The target is the protein component of ribonuclease P from Cellvibrionales: MEPEKLRHKFPKHLRLSNSEDYRGVFDLSDVKVAHPCYLLLAKLNKKEYSRLGLIVAKKNLPKSVARNRLKRLVRETFRQFPINPSVDVVFLSRRGVIDIGKQDVHSMLIKAWKRLSLKCQNLENSLE

The starting design is a 63-residue minibinder: QKFPPAEFFRNFRRALRKGFLDVDAEEDEDDDDDGSSLRSDESFTDDDVDRMFDALAREAAAQ

Here is the predicted structure of the unmutated complex.
């Protein structure tokens, strides 16, 4: 029984895996969510699940331990809040993340996914 | 236009090659990008990464 090792393995099919995946989101994003601590770019996809790409600027979090902690929290919250409709989304860190405590980052990220999902639902509802 | 749509992905790759970004993907696959397009690579700094993200954030606020 080693549940922590299973938590460490964010499934590969939930990741944007190459530069073409990232380019698709950058070029064709349907929805954007801006915040002082992050930016989300999202494209509606035709899959039964959302995929996540992560970009963390080293200038804002120079220590790798801090960057890895942020990435873990982003992946954890992404799985906790299933975005509907499903999207390919890129999370970009911004200057504000360095001074936020762990619990504050978690709640901020849950709100971020909720805001994204609502925007995507509104977009889908406006399409016939 | 500081960051036209056609140039954004190229600047993202430039930032990745210069080591300004930590990207959760096949991170070691970007070993060979025929760099003939890197004419102004010396002038691209980590401040340009901030400007690039801020420009995208301004676009997001306009939506």
């Amino acid at each position: 029984m080693e549940p922590e090792k299973l938590r460490h393995k964010f499934p590969k099919h939930l990741r944007l895996s190459n530069s073409e995946d990232y380019r698709g989101v950058f070029d064709l994003s349907d929805v954007k969510v801006a915040h002082p601590c992050y930016l989300l770019l999202a494209k509606l996809n035709k899959k039964e699940y959302s995929r996540l790409g992560l970009i963390v600027a080293k200038k804002n979090l120079p220590k790798s331990v801090a960057r890895n902690r942020l990435k873990r929290l982003v992946r954890e919250t992404f799985r906790q809040f299933p975005i509907n409709p499903s999207v390919d989304v890129v999370f970009l860190s911004r200057r504000g993340v360095i001074d936020i405590g762990k619990q504050d980052v978690h709640s901020m990220l849950i709100k971020a996914w909720k805001r994204l999902s609502l925007k995507c639902q509104n977009l889908e509802n406006s399409l016939e | 236009q500081k960051f036209p749509p056609a140039e954004f992905f190229r600047n993202f790759r430039r930032a990745l090659r210069k080591g300004f970004l930590d990207v959760d993907a096949e991170e070691d696959e970007d070993d060979d990008d025929d760099g003939s397009s890197l004419r102004s690579d010396e002038s691209f700094t980590d401040d340009d990464v901030d400007r690039m993200f801020d420009a995208l954030a301004r676009e997001a606020a306009a939506q």

The site combines a hydrophobic patch around target Y22, F26 and I55, an exposed strand edge at L54 and V56, and a basic rim including K58, K59, R67, K71, R75, R94 and R95. The binder sets its first helix on the patch, pairs a short strand with the edge, and runs its third helix from target K59 toward L39. All structures here are computed rather than measured, and each change in binding reflects how a structure prediction model rates the variant's interface.

The first variant carries F8K, A25P and A57K. Put simply, the binder is predicted to stick far less tightly, and no reliable pose emerges. Binder F8 loses the ring that rests on target F26, proline constrains the loop beside target Y22, and K57 brings positive charge near target R94. Any of these could be responsible.

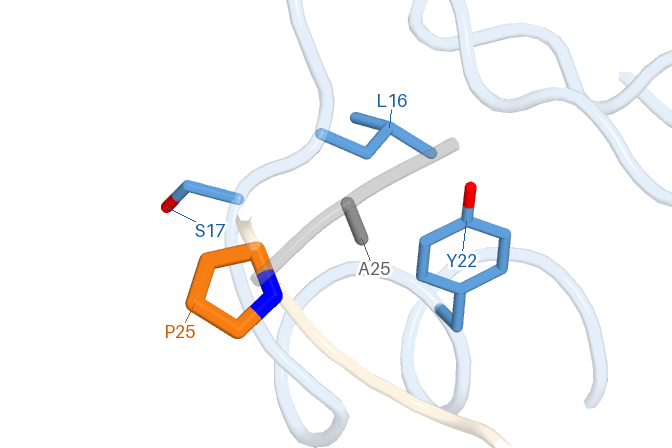
A25P near target L16, S17 and Y22, overlaid on the earlier pose, with the old side chain gray, the new one orange and target residues blue. Each close-up shows one of several predicted models, with close polar atoms joined by dashes; the text goes by what most predictions agree on, which may be fewer bonds.

Relative to the current lead, still the starting design, R13N with D50E gives an equivalent predicted binder. Binder position 13 gives up its hydrogen bond to target S19, which seems dispensable, while E50 keeps the salt bridges to target K59 and R95.

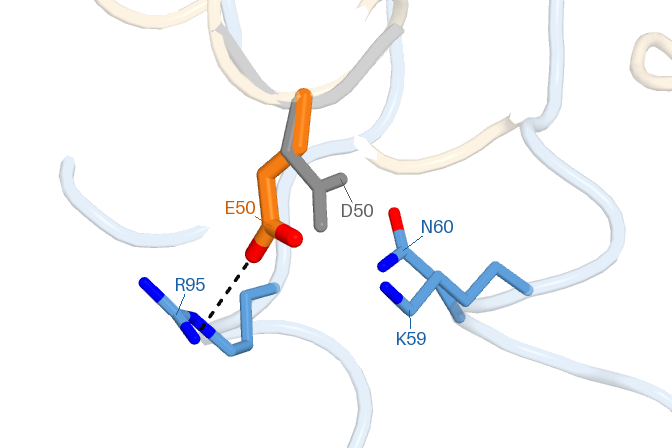
D50E with target K59, N60 and R95.

The predicted effect of F9Y and L56M on binding is strongly favorable. Binder Y9 stays against target R23 and F26, though it leaves S19 and Y22. The longer, flexible M56 reaches beyond target L39 to K32 and L41, and binder F8 gains target L92. Fuller hydrophobic packing is a plausible cause, although neither substitution is tested alone. Both carry forward in the new lead.

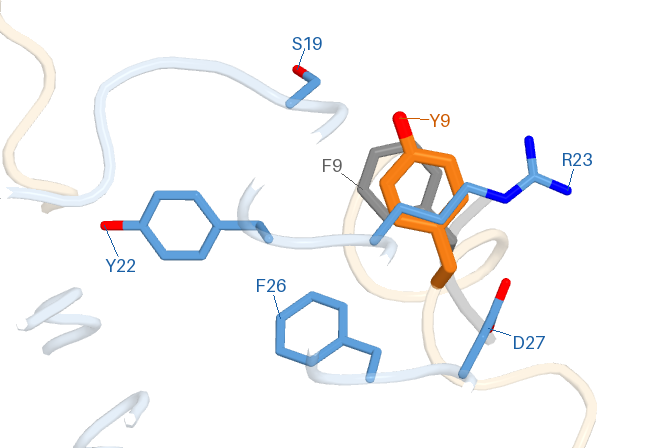
F9Y with target S19, Y22, R23, F26 and D27.

With A25G and D50N included, the binder is expected to track the current lead closely. Binder position 25 only grazes target S17 either way. N50 trades the salt bridge with target K59 for a hydrogen bond to N60 and still lies against R95, so charge here appears negotiable.

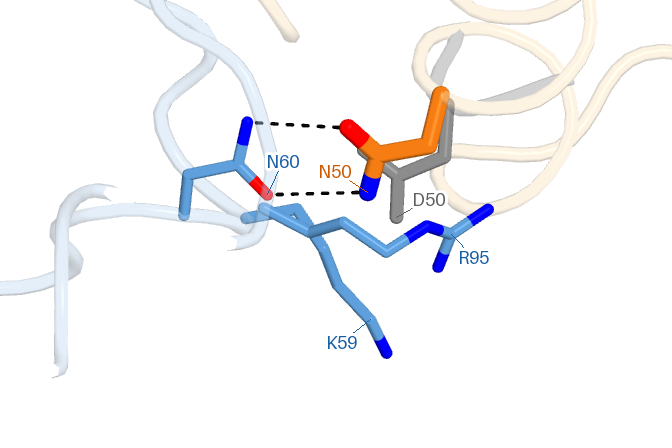
D50N with target K59, N60 and R95.

If F20Y, D41A and D50N were made, predicted binding would be badly compromised. Binder Y20 keeps the backbone hydrogen bond to target K58, position 41 has no stable target contact before or after, and N50 behaves as in the previous variant. These contacts do not explain the drop.

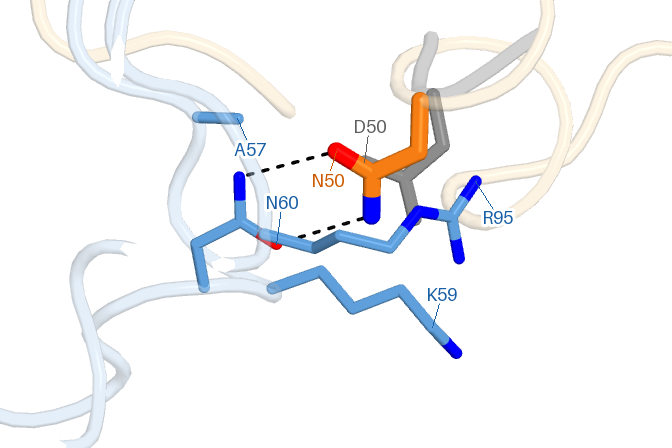
D50N with target A57, K59, N60 and R95.

Checked in silico, F8W, Y9F and D46A together look like a wash. Binder W8 keeps target F26 and exchanges L92 for K32 and L41, F9 regains target S19 and Y22, and A46 still touches target K59. Undoing F9Y at no net cost hints that M56 matters more to the earlier gain, though the other substitutions could be compensating.

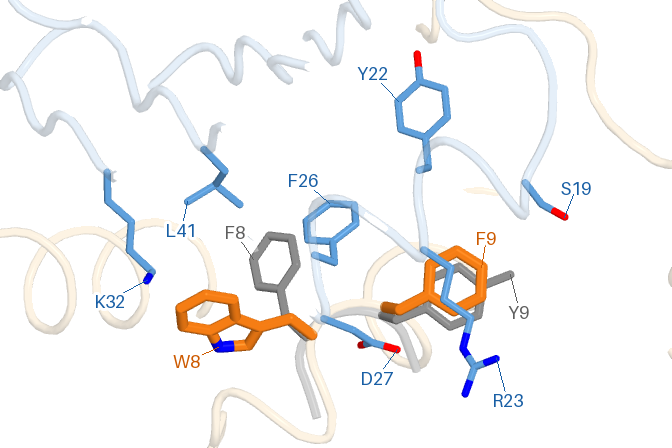
Y9F and F8W with target S19, Y22, R23, F26, K32 and L41.

Pairing F8W with D50N leaves the binder predicted to stick just as before. Binder W8 again covers target F26 and reaches K32, while N50 hydrogen-bonds to target N60. Position 8 seems to accept a larger ring without profiting from it.

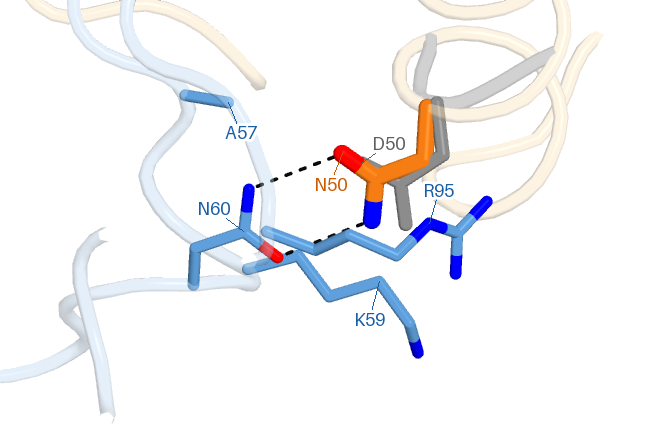
D50N with target A57, K59, N60 and R95.

Relative to the current lead, D50Q with A57Q makes a far poorer predicted binder. Binder Q50 hydrogen-bonds to target R95 but loses the K59 salt bridge without picking up N60. Q57 presses on target A34 and R94, which alanine hardly touches, and bonds to the H35 backbone. New contacts need not be gains: the extra bulk may unseat the third helix.

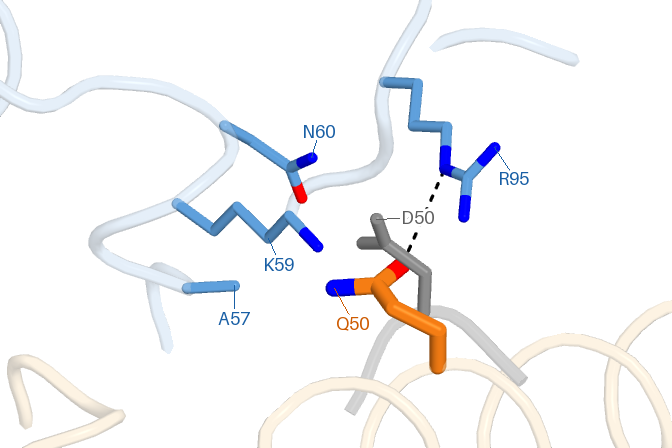
D50Q with target A57, K59, N60 and R95.

The computed effect of L21M, D24N and E59L is severely detrimental, leaving no trustworthy pose. In the current lead, binder L21 rests on target I55 and A57, D24 forms salt bridges with target K71 and R75, and E59 has no stable target contact. The changes in and beside the strand are the natural suspects, but they cannot be separated.

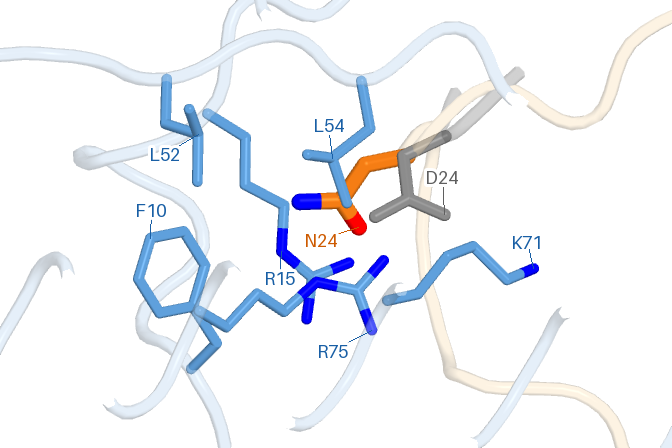
D24N with target R15, L54, K71 and R75.

As long as L21I and D54E are included, the binder is expected to fall far short of the current lead. Binder I21, branched close to its backbone, keeps target I55 but loses A57. The longer E54 retains the salt bridge to target R94 but not to R95, which it now touches and hydrogen-bonds through the backbone. Both substitutions preserve chemical class, so shape probably matters at one or both positions.

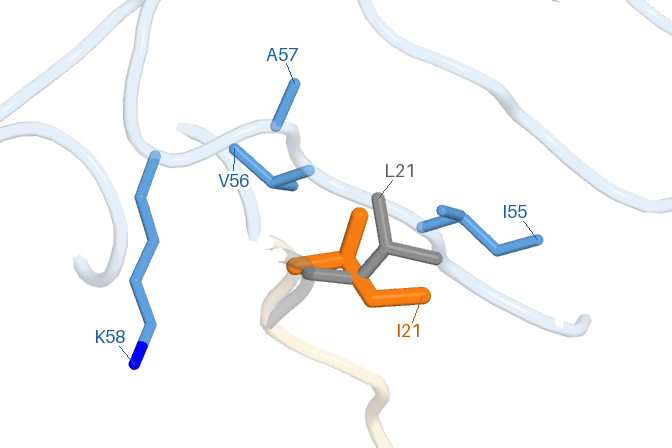
L21I with target I55, V56, A57 and K58.

If G19Q, D54E and Q63W were made, predicted binding would suffer greatly, with no dependable pose. Binder G19 normally hydrogen-bonds through its backbone to target K58, and glycine permits turns that other residues resist. D54E again alters the partner of target R94 and R95, while W63 adds bulk where glutamine only brushes target K32. The blame could be shared.

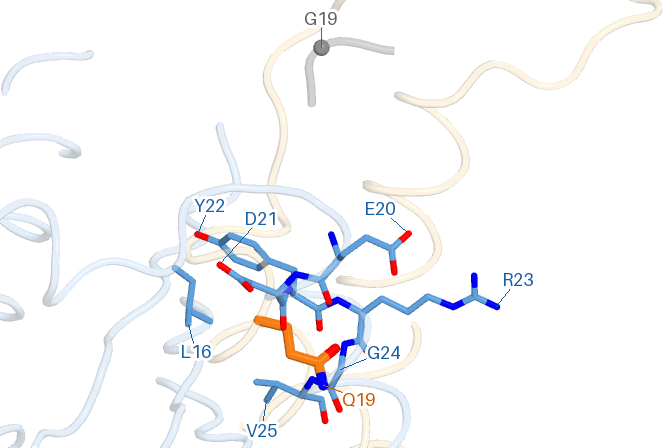
G19Q overlaid on the earlier pose, with target L16, Y22, R23 and V25.

Modelled together, G19D, E27D and D30E look like a major downgrade. Binder D19 replaces the backbone hydrogen bond to target K58 with a salt bridge, position 27 stays clear of the target, and E30 loses touch with target S19. Attractive as the new charge pair looks, it may not repay the loss of glycine's backbone freedom.

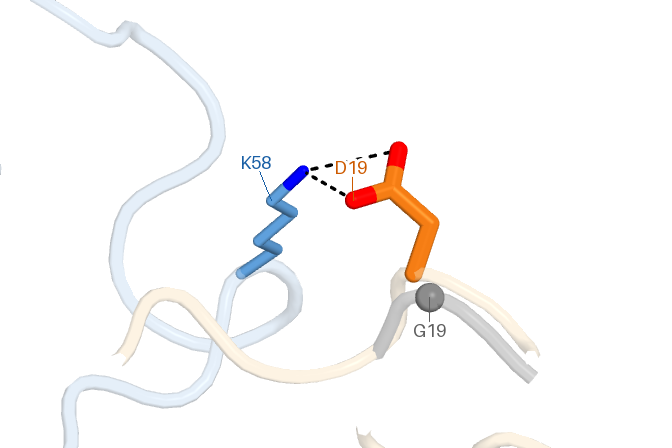
G19D with target K58.

Put simply, D24L, E26V and D50N leave the binder sticking about as tightly in the prediction. Binder L24 loses the salt bridges to target K71 and R75, but keeps its backbone pairing with L54 and nestles against R15, L52 and L54. V26 shifts from target K12 to Y22, and N50 again finds target N60. Nonpolar packing apparently can stand in for charge at position 24, so lost charge alone is an incomplete explanation for the D24N variant.

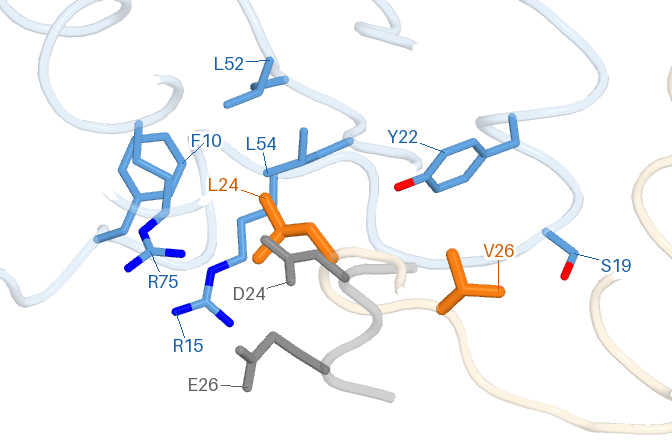
D24L and E26V with target R15, Y22, L52, L54 and R75.

Against the current lead, G19D, D22M and V23M give a much poorer predicted binder that cannot be placed with confidence. Besides replacing the glycine, this removes binder D22's salt bridges to target R67 and K71 and enlarges V23, which fits against target Y22 and I55. G19D has already appeared in a large drop, so the cost of the methionines is uncertain.

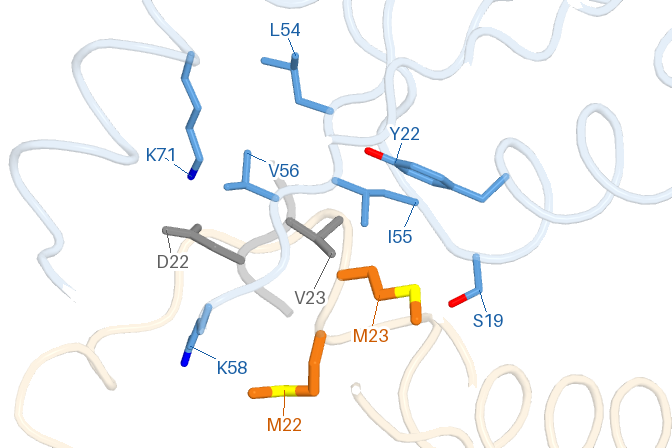
D22M and V23M overlaid on the earlier pose, with target Y22, I55, V56, K58 and K71.

The predicted effect of A25G, E29L and D46A is favorable. Binder E29 has no stable target contact, whereas L29 settles on target N18 and Y22, extending the nonpolar interface. G25 skims target R15 and S17, A46 stays on target K59, and D50 adds a hydrogen bond to target N60. Since A25G and D46A each appear in earlier neutral variants, leucine is the likeliest contributor. All three carry forward in the new lead.

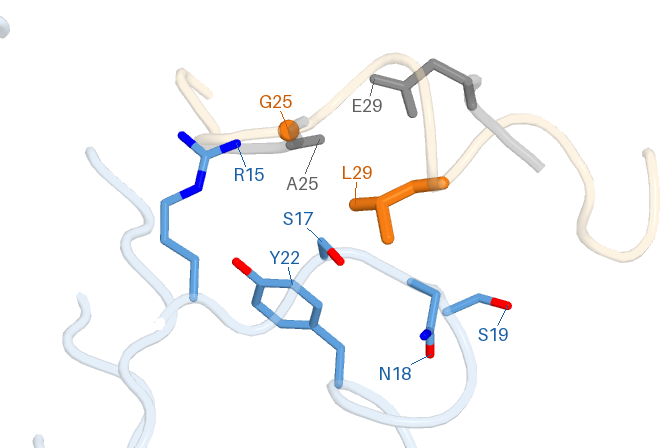
E29L and A25G with target R15, S17, N18, S19 and Y22.

With F8W, F20Y and D50N added, the binder is expected to keep pace with the current lead. Binder W8 leaves target F26 and L92 for K32, Y20 keeps its backbone bond to target K58, and N50 holds target N60 and R95 without the K59 salt bridge. That F20Y and D50N are tolerated here casts suspicion on D41A in the earlier drop, though the background differs.

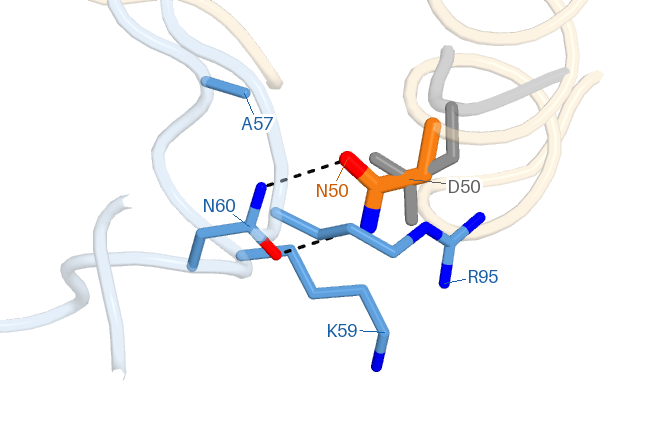
D50N with target A57, K59, N60 and R95.

If D32H and A60Q were made, predicted binding would be compromised. Binder H32 loses aspartate's contact with target S19. Q60 stays on target K32 and adds a hydrogen bond to its backbone, but binder M56 loses that same lysine, perhaps crowded out by the glutamine.

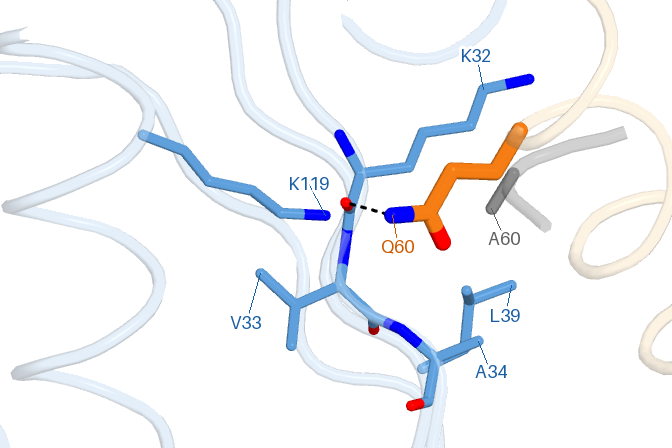
A60Q with target K32, V33, A34 and L39.

Checked in silico, L29Y with D50I looks like a steep downgrade. Binder Y29 touches target S19 instead of N18 and Y22. I50 can form neither the salt bridge to target K59 nor the hydrogen bond to N60, and it leaves R95. Both positions lose their partners, so either could explain the result.

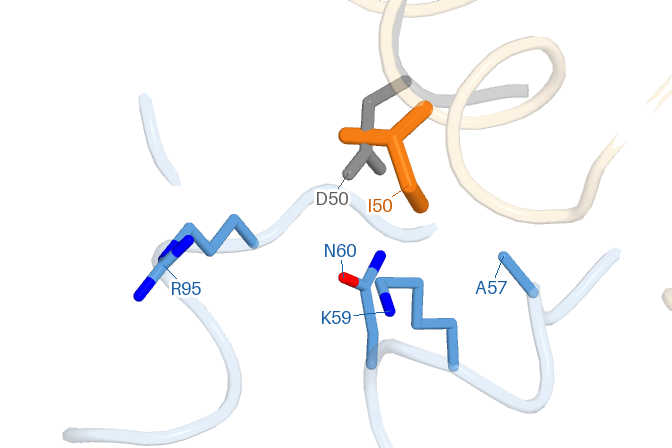
D50I with target A57, K59, N60 and R95.

With F12T, D50H and F53Y, the binder is predicted to stick far less tightly, and its pose becomes uncertain. Threonine removes the binder ring that covers target F26 and I55, histidine replaces the acid facing target K59, and Y53 brings a hydroxyl toward the nonpolar target L92. Each is plausibly harmful, but none is isolated.

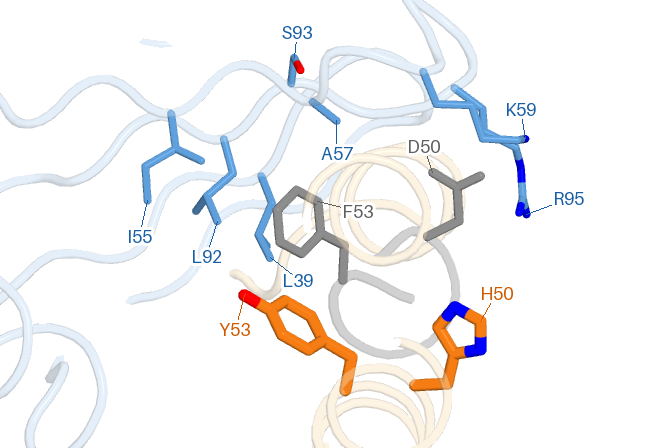
F53Y and D50H overlaid on the earlier pose, with target I55, K59, L92 and R95.

The best design overall combines F9Y, A25G, E29L, D46A and L56M, and has a confidently modelled interface and far better predicted binding than the start: QKFPPAEFYRNFRRALRKGFLDVDGEEDLDDDDDGSSLRSDESFTADDVDRMFDAMAREAAAQ

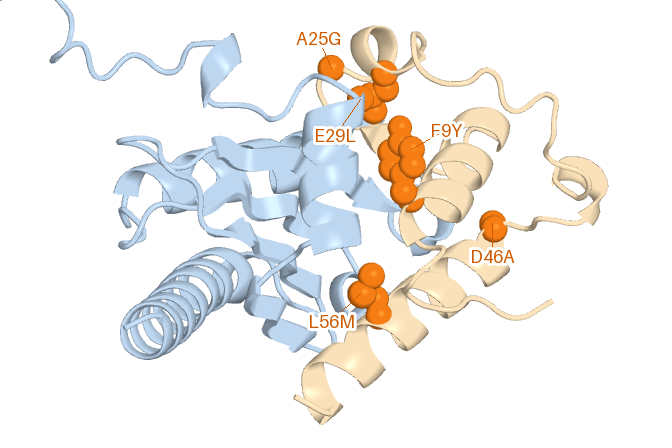
The final complex, with the target pale blue, the binder pale orange and side chains that differ from the start as orange spheres.

For this target, the predictions favor broad hydrophobic coverage bordered by compact polar groups. Aromatic residues at binder positions 8, 9 and 12 cover the patch around target F26, with phenylalanine or tryptophan accepted at 8 and phenylalanine or tyrosine at 9. Binder F53 meets target L92. The predicted gains come with methionine at 56, against target K32, L39 and L41, and leucine at 29, against target N18 and Y22.

The predictions also favor preserving the backbone pairing with target L54, V56 and K58, along with binder G19, L21, D22 and V23. Binder D22 faces target R67 and K71, D47 faces target K59, and D54 faces target R94 and R95. Charge is more flexible elsewhere: binder position 24 accepts aspartate or leucine, and 50 accepts aspartate, glutamate or asparagine.

Changes to avoid are replacing binder G19, reshaping the strand side chains, lengthening D54, enlarging A57 or A60, stripping the rings from 8 or 12, and placing glutamine, isoleucine or histidine at 50. Each is seen only alongside other substitutions, so these are cautions drawn from predictions rather than isolated effects.